# A nanobody interface with a DUF3791 domain-containing protein

## The starting complex

The starting design was a nanobody (VHH) of 126 residues, placed against a largely helical surface of a DUF3791 domain-containing protein from Bacteroidaceae. Every structure described here was computed, and every gain, loss or neutral effect was an estimate rather than a measurement. Residues are numbered sequentially along each chain, not by an antibody scheme.

Target sequence: MDKQIRDIAYFISFCIEQYMNEKGIDENQVISIFSEHNILDYLNEHYEVLHTQSRQWLIAEIDEIINKSKKQ

Starting binder sequence: EVQLLESGGGLVQAGDSLRLSCAASGRTSGILAMGWFRQAPGKEREFVAAIILMINLTYYADSVKGRFTISRDNAKNTVYLQMNSLKPEDTAIYYCAATSKYNWYALDEEDAYNYWGQGTQVTVSS

This is the structural model for those sequences.
């Protein structure tokens, strides 16, 4: 398996786990939220920038995307 | 609770193409990724390709990269393996697999998958 693709998949798993812990919700709930708001696509597309950011920054960014999609 | 049905196997000549299909049925709403494995006579089952269904992120074994393409239909419950430039070394039983887990960095390992099909034979003659 391509190392870069494995690294992206690991990063996405990390974001799911951190969001679970921050919001106190289970993995199925997070996957549902991320799917509804296209967060998985966002994390995949912007991996090169996002994987260098802090946990707190990533959670805030994800929350901002979710809030924007609700307004539209 | 999930059933996987492979189709499209057969006997072909070296250099030919073949497309395998895997249809998932049952409680498919929780399936997050699907993949293909193969087992040649006298060998251990090995990874071929996988796809994360929601984002179409694809993974390939080095031995098939550039020749095989995994894809899915819009219904998200059927995946395909397009096999081009087939070689006698590709002769194997091809198994479809699916997972409801999100540890997608390990999709090249059998342990990542909790549903398996019965397999379809692909035979490539020289």
């Amino acid at each position: 398996m391509d190392k870069q693709i494995r690294d992206i998949a690991y990063f996405i798993s990390f974001c799911i786990e951190q969001y679970m812990n921050e919001k106190g919700i289970d993995e199925n709930q997070v996957i549902s939220i991320f799917s509804e708001h296209n967060i998985l696509d966002y994390l995949n597309e912007h991996y090169e920038v996002l994987h260098t950011q802090s946990r707190q920054w990533l959670i805030a960014e994800i929350d901002e995307i979710i809030n924007k999609s609700k307004k539209q | 609770e999930v059933q996987l049905l492979e189709s499209g196997g057969g006997l072909v000549q070296a250099g030919d193409s073949l497309r395998l299909s895997c249809a998932a049925s049952g409680r498919t709403s929780g399936i997050l990724a699907m993949g293909w494995f193969r087992q040649a006579p006298g060998k251990e089952r090995e990874f071929v390709a996988a796809i994360i269904l929601m984002i179409n992120l694809t993974y390939y074994a080095d031995s098939v990269k550039g020749r095989f393409t995994i894809s899915r239909d819009n219904a998200k419950n059927t995946v395909y393996l397009q096999m081009n430039s087939l070689k006698p070394e590709d002769t194997a039983i091809y198994y479809c697999a699916a997972t409801s887990k999100y540890n997608w960095y390990a999709l090249d390992e059998e342990d990542a998958y909790n549903y398996w099909g019965q397999g379809t034979q692909v035979t490539v003659s020289s």

In the binder's CDR3, Tyr102, Trp104 and Tyr105 lay along the target helix carrying Arg6, Ala9 and Ser13, while Asp108 formed a salt bridge with that arginine. From CDR2, Met54 and Ile55 met target Leu40, and Leu57 and Tyr59 met target Ile5. Leu32 of CDR1 rested on target Ile31, and framework Lys65 paired with target Asp2. Each step introduced one or more mutations into the parent, the best design up to that point.

## The contacts of CDR3 and its neighbouring loops

In silico, the first step, L32V/I55K/Y102M, sharply lowered affinity for the target. No reliable pose was obtained, and the starting design remained the parent. Binder Leu32 had covered target Ile31, Ile55 had lain against Leu40, Asp41 and Asn44, and Tyr102 had reached from Ser13 to Ile31, hydrogen-bonding to Glu17. Lost packing or a charge beside Leu40 could have been responsible, but the effects could not be separated.

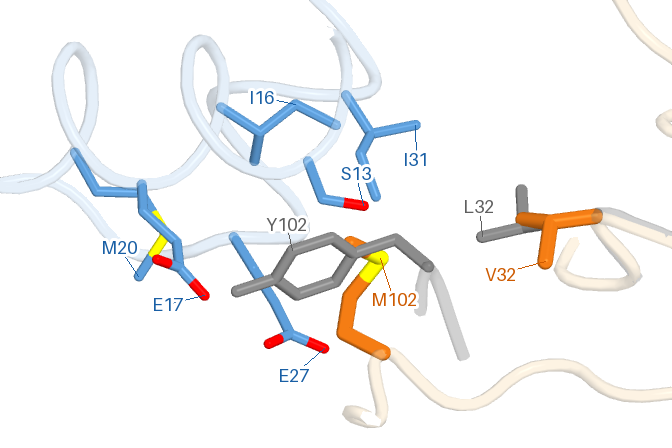
Y102M and L32V laid onto the parent's pose near target Ser13, Glu17 and Ile31, with old side chains gray, new ones orange and target residues blue. Each close-up shows one of several predicted models, with close polar atoms joined by dashes; the text counts only contacts that most of the models share.

T58E appeared neutral in the modelling and was not retained. Threonine and glutamate alike only grazed target Ile5, suggesting that this CDR2 position was peripheral enough to accept a charge.

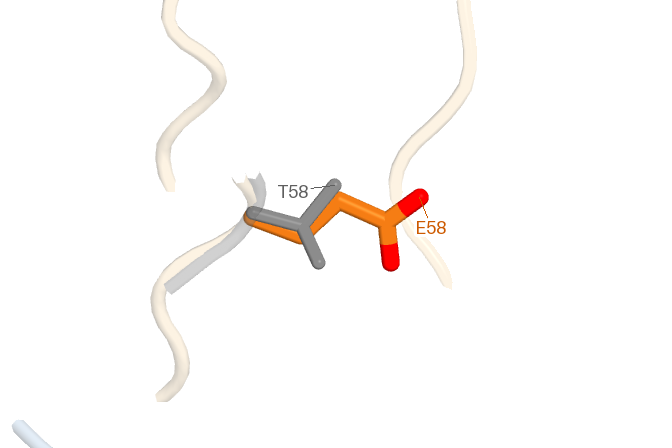
The T58E site, with no target residue close enough to be drawn.

The D108K variant was predicted to bind far worse and was discarded. Binder Asp108 had rested on target Met1 and paired with Arg6, whereas the lysine variant could not be placed with confidence. The charge reversal probably turned attraction to Arg6 into repulsion.

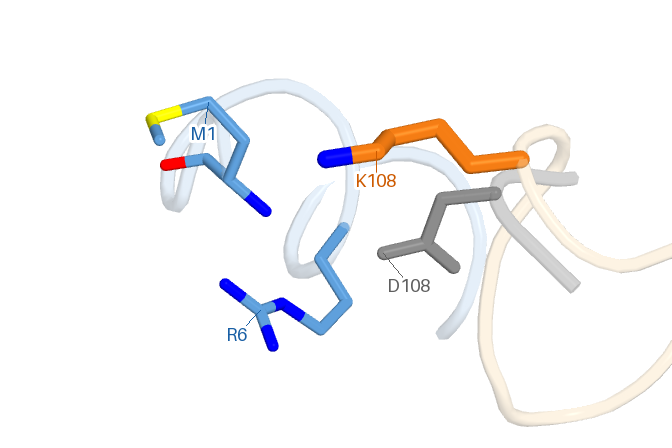
D108K beside target Met1 and Arg6.

Computed binding after Y102L/N103T/Y105N was far below that of the parent, which was kept. Binder Tyr105 had lain across target Ala9, Tyr10 and Ser13, with a backbone hydrogen bond to Arg6, while Asn103 had only brushed Ser13. Removing both tyrosine rings may have stripped too much surface from the helix, though no dependable pose remained to show it.

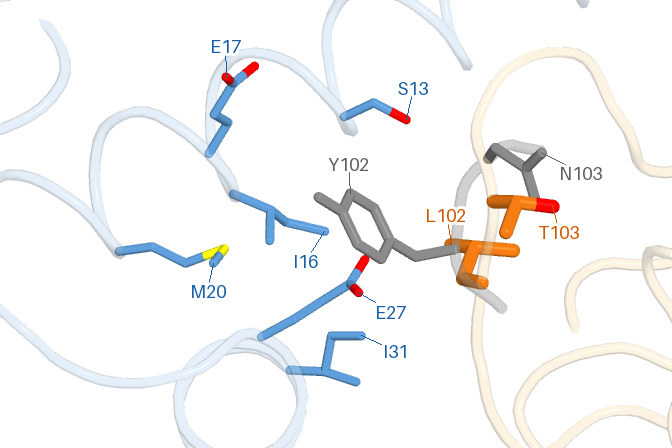
Y102L and N103T with target Ser13, Ile16, Glu17, Met20, Glu27 and Ile31.

Set against the parent, T58S/Y59A/Y105R was indistinguishable in predicted binding and was not adopted. Binder Ser58 stayed marginal, and Ala59 still met target Met1 and Ile5. Arg105 kept the backbone bond to Arg6 and the packing on Tyr10, but left Ala9 and Ser13. Elsewhere, binder Met54 gained target Ser35, Leu57 gained Ile8 and Trp104 made a backbone bond to Ser13, while Tyr102 lost Glu17 and Ile31 and Trp104 lost Leu40. These shifts may have roughly cancelled.

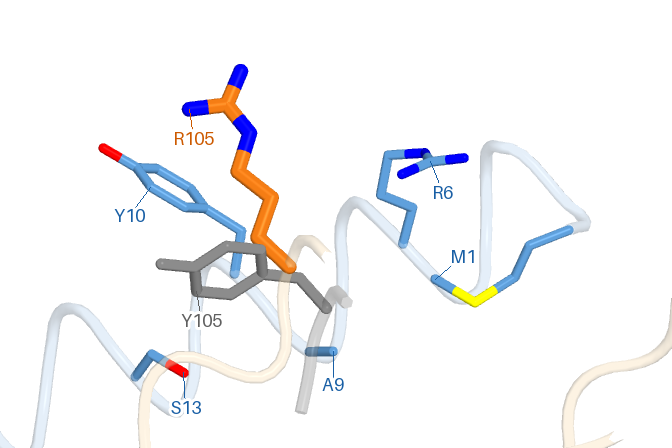
Y105R with target Met1, Arg6, Ala9, Tyr10 and Ser13.

Y102V left the estimated affinity essentially as it was, and the parent stood. The valine touched only target Glu27 and Ile31, giving up the tyrosine's contacts with Ser13, Ile16 and Glu17. Binder Trp104 exchanged target Leu40 for Ile16, perhaps compensating. Despite its broad footprint, the ring at 102 was dispensable in this background.

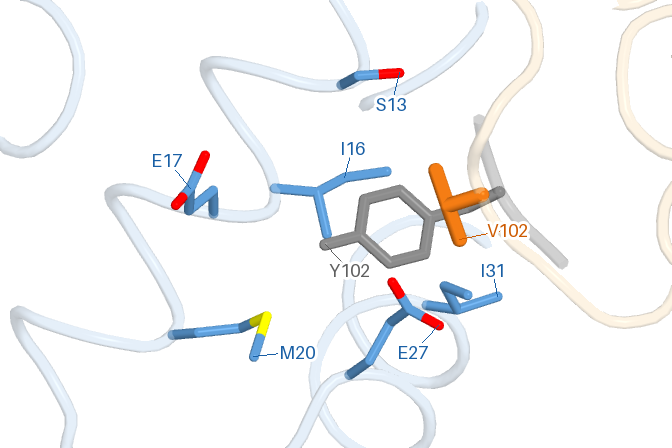
Y102V with target Ser13, Ile16, Glu17, Met20, Glu27 and Ile31.

In silico, Y105M greatly weakened affinity, and it was rejected. No credible pose survived the loss of the ring from target Ala9, Tyr10 and Ser13. Since arginine had been tolerated alongside other mutations, aromaticity was not the whole explanation. Tyrosine and arginine both end in a flat group capable of hydrogen bonding, which may suit this patch better than a flexible thioether.

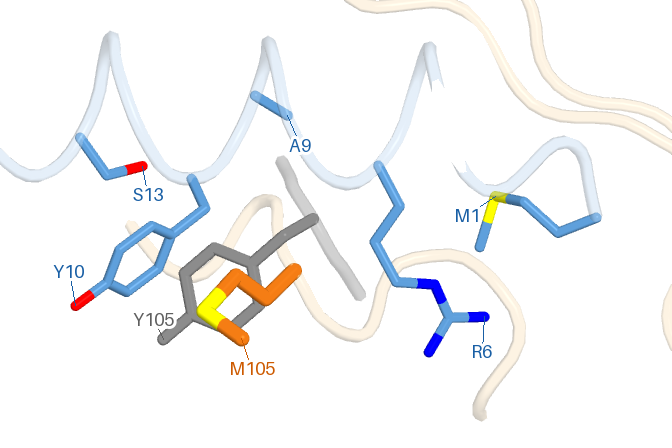
Y105M with target Met1, Arg6, Ala9, Tyr10 and Ser13.

## CDR2 and the centre of CDR3

In the modelling, I55V/L57G/A106D appeared to compromise binding severely and was set aside. The first two mutations trimmed binder side chains that had covered target Leu40 and Ile5, and the third put a charge where alanine had skimmed Met1 and Arg6. Loss of hydrophobic cover was plausible, but the variant had no trustworthy pose and no mutation was isolated.

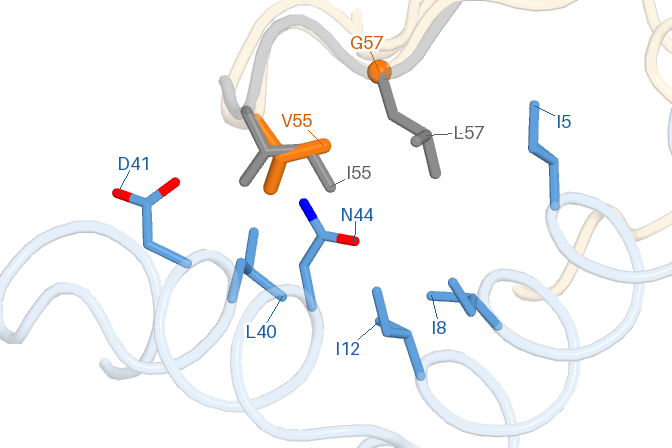
I55V and L57G laid onto the parent's pose near target Ile5, Ile8, Ile12, Leu40, Asp41 and Asn44.

The T58A/K101S/W104Y variant was predicted to bind better and became the parent. Binder Tyr104 kept the tryptophan's contacts with target Ile12 and Leu40, adding Ala9 and a backbone hydrogen bond to Ser13. Position 58 remained marginal, and 101 had no stable contact before or after. Binder Met54 also gained target Ser35, Tyr59 gained Ala9, and Tyr102 exchanged Ile31 for Met20. The smaller ring may have let the loop settle against the helix, although the gain belonged to the set.

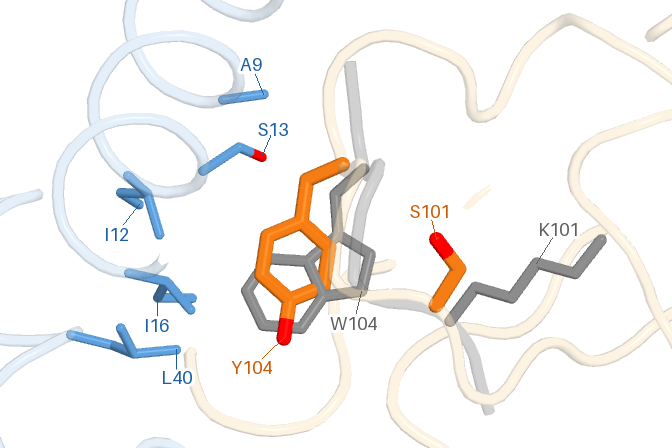
W104Y and K101S with target Ala9, Ile12, Ser13, Ile16 and Leu40.

Computed binding after G30S/A58T/Y104W was worse than that of the parent, which was retained. The restored tryptophan lost target Ala9 and the bond to Ser13, and binder Tyr59 also left Ala9, while Met54 gained Ile31. Position 30 stayed off the target and 58 at its edge. This supported a preference for the smaller ring at 104 without isolating it.

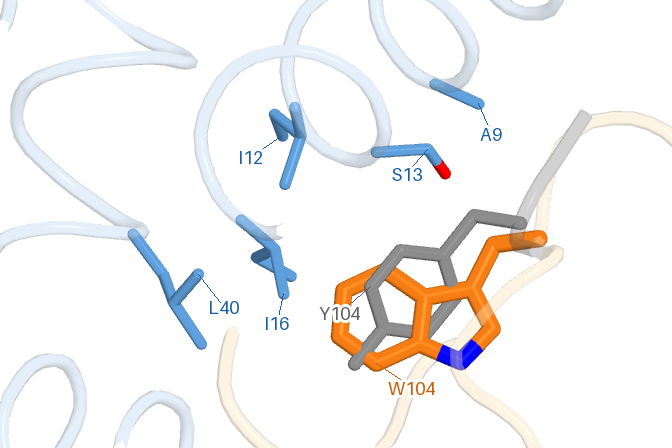
Y104W with target Ala9, Ile12, Ser13, Ile16 and Leu40.

Compared with the parent, N103L was superior in predicted binding and was carried forward. Leucine, like asparagine, only brushed target Ser13, so the contacts did not explain the gain.

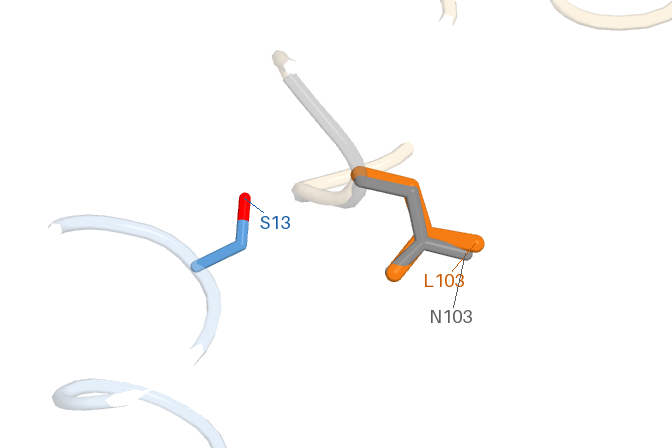
N103L beside target Ser13.

Y59H/Y102N/L103M heavily reduced the estimated affinity and was dropped. Binder Tyr59 had covered target Met1, Ile5 and Ala9, Tyr102 had covered Ser13, Ile16, Met20 and Glu27, and Leu103 had been marginal. More polar residues at 59 and 102 may have suited these largely nonpolar patches poorly, but no convincing pose was available to support this.

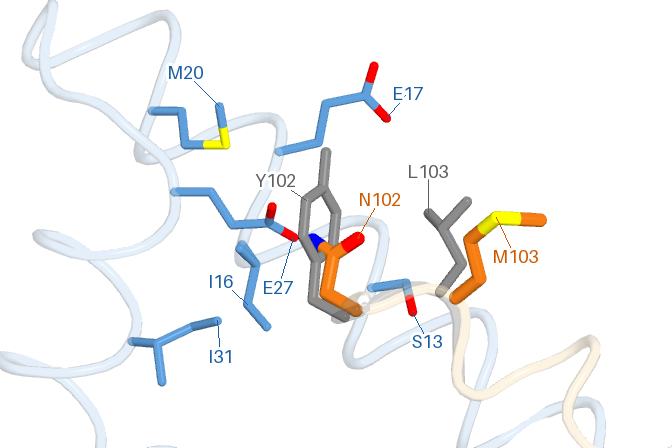
Y102N and L103M with target Ser13, Ile16, Glu17, Met20, Glu27 and Ile31.

In silico, L32P/L57V/Y105M lowered affinity drastically, leaving the parent in place. Binder Pro32 lost target Ile31, Val57 merely grazed Ile5 and Asn44, and Met105 kept only Ala9, without the backbone bond to Arg6. Tyr102 stopped packing against target Ser13 and Met20, and Tyr104 left Ala9. New hydrogen bonds from binder Ser101 and the Tyr102 backbone to target Glu27, and a contact from Tyr59 to Arg6, evidently did not compensate. Y105M had been damaging alone and probably contributed again.

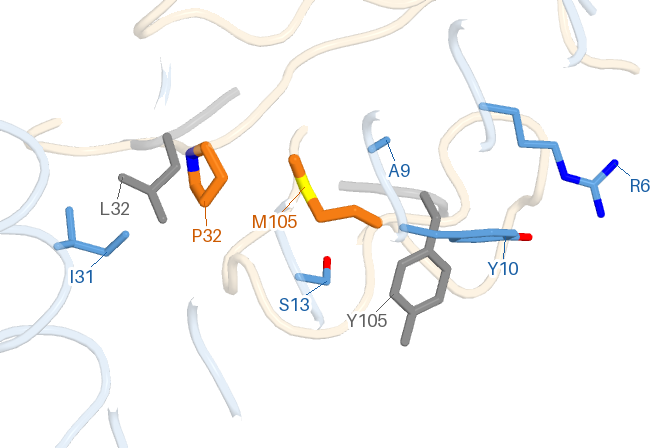
Y105M and L32P with target Arg6, Ala9, Tyr10, Ser13 and Ile31.

## Loop positions in and around the contact surface

N56G/A106L appeared in the modelling to boost binding, and the variant became the parent. Neither position held a stable contact before or after, and binder Tyr104 lost its packing against target Leu40. The contacts therefore offered no explanation, although glycine may have eased the CDR2 turn.

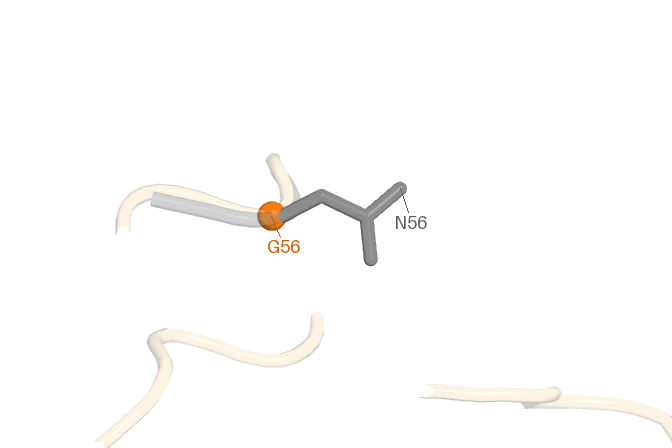
The N56G site, with no target residue near enough to be drawn.

The Y105V/L107W variant was predicted to bind much worse and was not kept. Valine was probably too short to replace binder Tyr105 across target Ala9, Tyr10 and Ser13, while tryptophan added bulk where Leu107 had just reached Met1. With the pose unresolved, either could have been responsible.

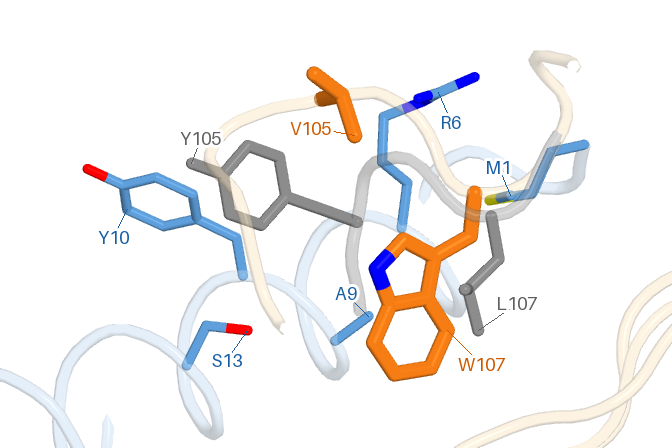
Y105V and L107W laid onto the parent's pose near target Met1, Arg6, Ala9, Tyr10 and Ser13.

Computed binding after M54L/S100T/Y104F was on par with that of the parent, which stayed. Binder Phe104 reproduced the tyrosine's packing on target Ala9 and Ile12 and its backbone bond to Ser13, suggesting that the hydroxyl mattered little. Leu54 kept target Leu40 but lost Ser35, and Thr100 came just within reach of Glu27.

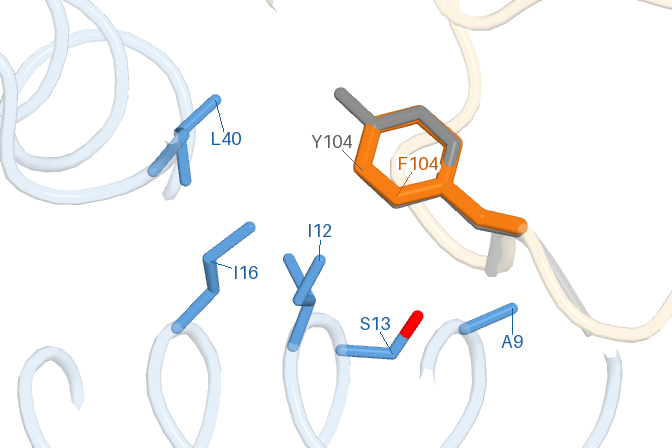
Y104F with target Ala9, Ile12, Ser13, Ile16 and Leu40.

Set against the parent, L32F/M54I was far inferior in predicted binding and was discarded. Binder Phe32 still met target Ile31, and Ile54 kept Leu40 but lost Ser35. Leu54 had lost the same contact without apparent cost, so the contacts did not account for the decline. Crowding by the ring or by the β-branched isoleucine was possible.

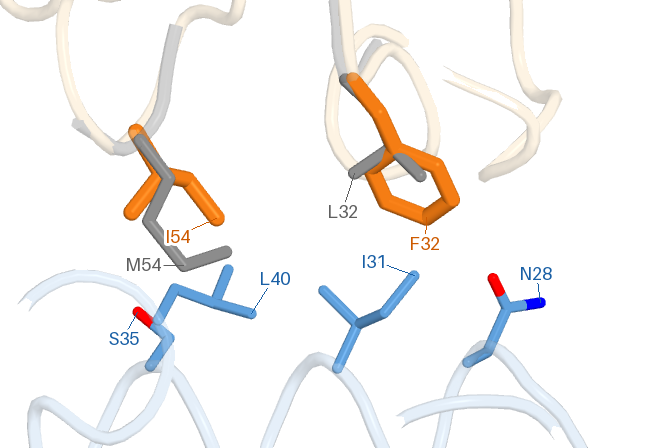
M54I and L32F with target Asn28, Ile31, Ser35 and Leu40.

Y59T improved the estimated affinity and was adopted. The threonine kept target Met1 but gave up Ile5 and Ala9, while binder Asp108 gained a hydrogen bond to the Met1 backbone. The smaller side chain may have let the target's N-terminus settle against CDR3, consistent with the earlier tolerance of alanine here.

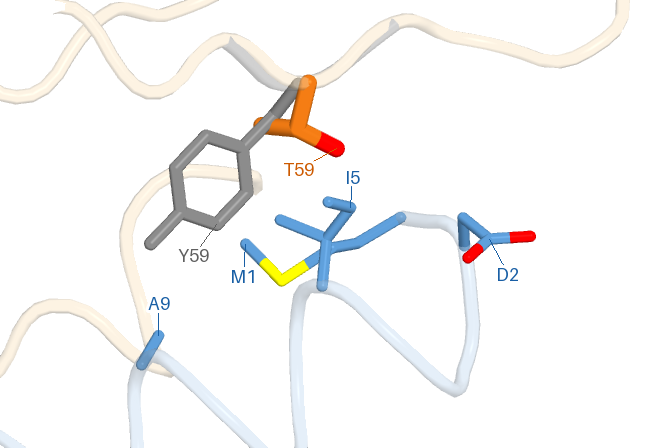
Y59T with target Met1, Asp2, Ile5 and Ala9.

## The resulting interface

The best design carried N56G/T58A/Y59T/K101S/N103L/W104Y/A106L and was predicted to bind far better than the starting design. In its confidently modelled interface, binder Tyr104 again reached target Leu40, and Leu57 met both Ile5 and Ile8.

Final binder sequence: EVQLLESGGGLVQAGDSLRLSCAASGRTSGILAMGWFRQAPGKEREFVAAIILMIGLATYADSVKGRFTISRDNAKNTVYLQMNSLKPEDTAIYYCAATSSYLYYLLDEEDAYNYWGQGTQVTVSS

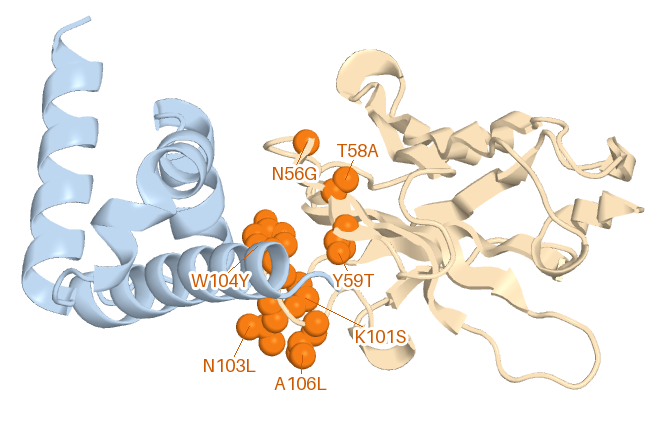
The whole final complex, with the target pale blue, the binder pale orange and the side chains that differ from the start as orange spheres.

The predictions favored a binder whose CDR3 lay along the target helix from Arg6 to Met20. The clearest preferences were aspartate at 108, opposite target Arg6 and Met1, and tyrosine at 105, across Ala9, Tyr10 and Ser13. Position 104 suited a single aromatic ring, tyrosine or phenylalanine, against target Ala9 and Ile12. Tyrosine at 102 covered a broad patch, although valine was tolerated. Leucine was preferred to asparagine at 103 and threonine to tyrosine at 59, while position 58 was permissive.

Around this core, the favored designs kept Leu32, methionine or leucine at 54, Ile55 and Leu57 against target Ile31, Leu40 and Ile5, though the evidence came only from combined mutations. Binder Lys65 still paired with target Asp2 but was never varied. The predictions argued against lysine at 108 and methionine at 105 and, less directly, against short side chains at 105, tryptophan at 104, and shrinking several hydrophobic contact residues at once.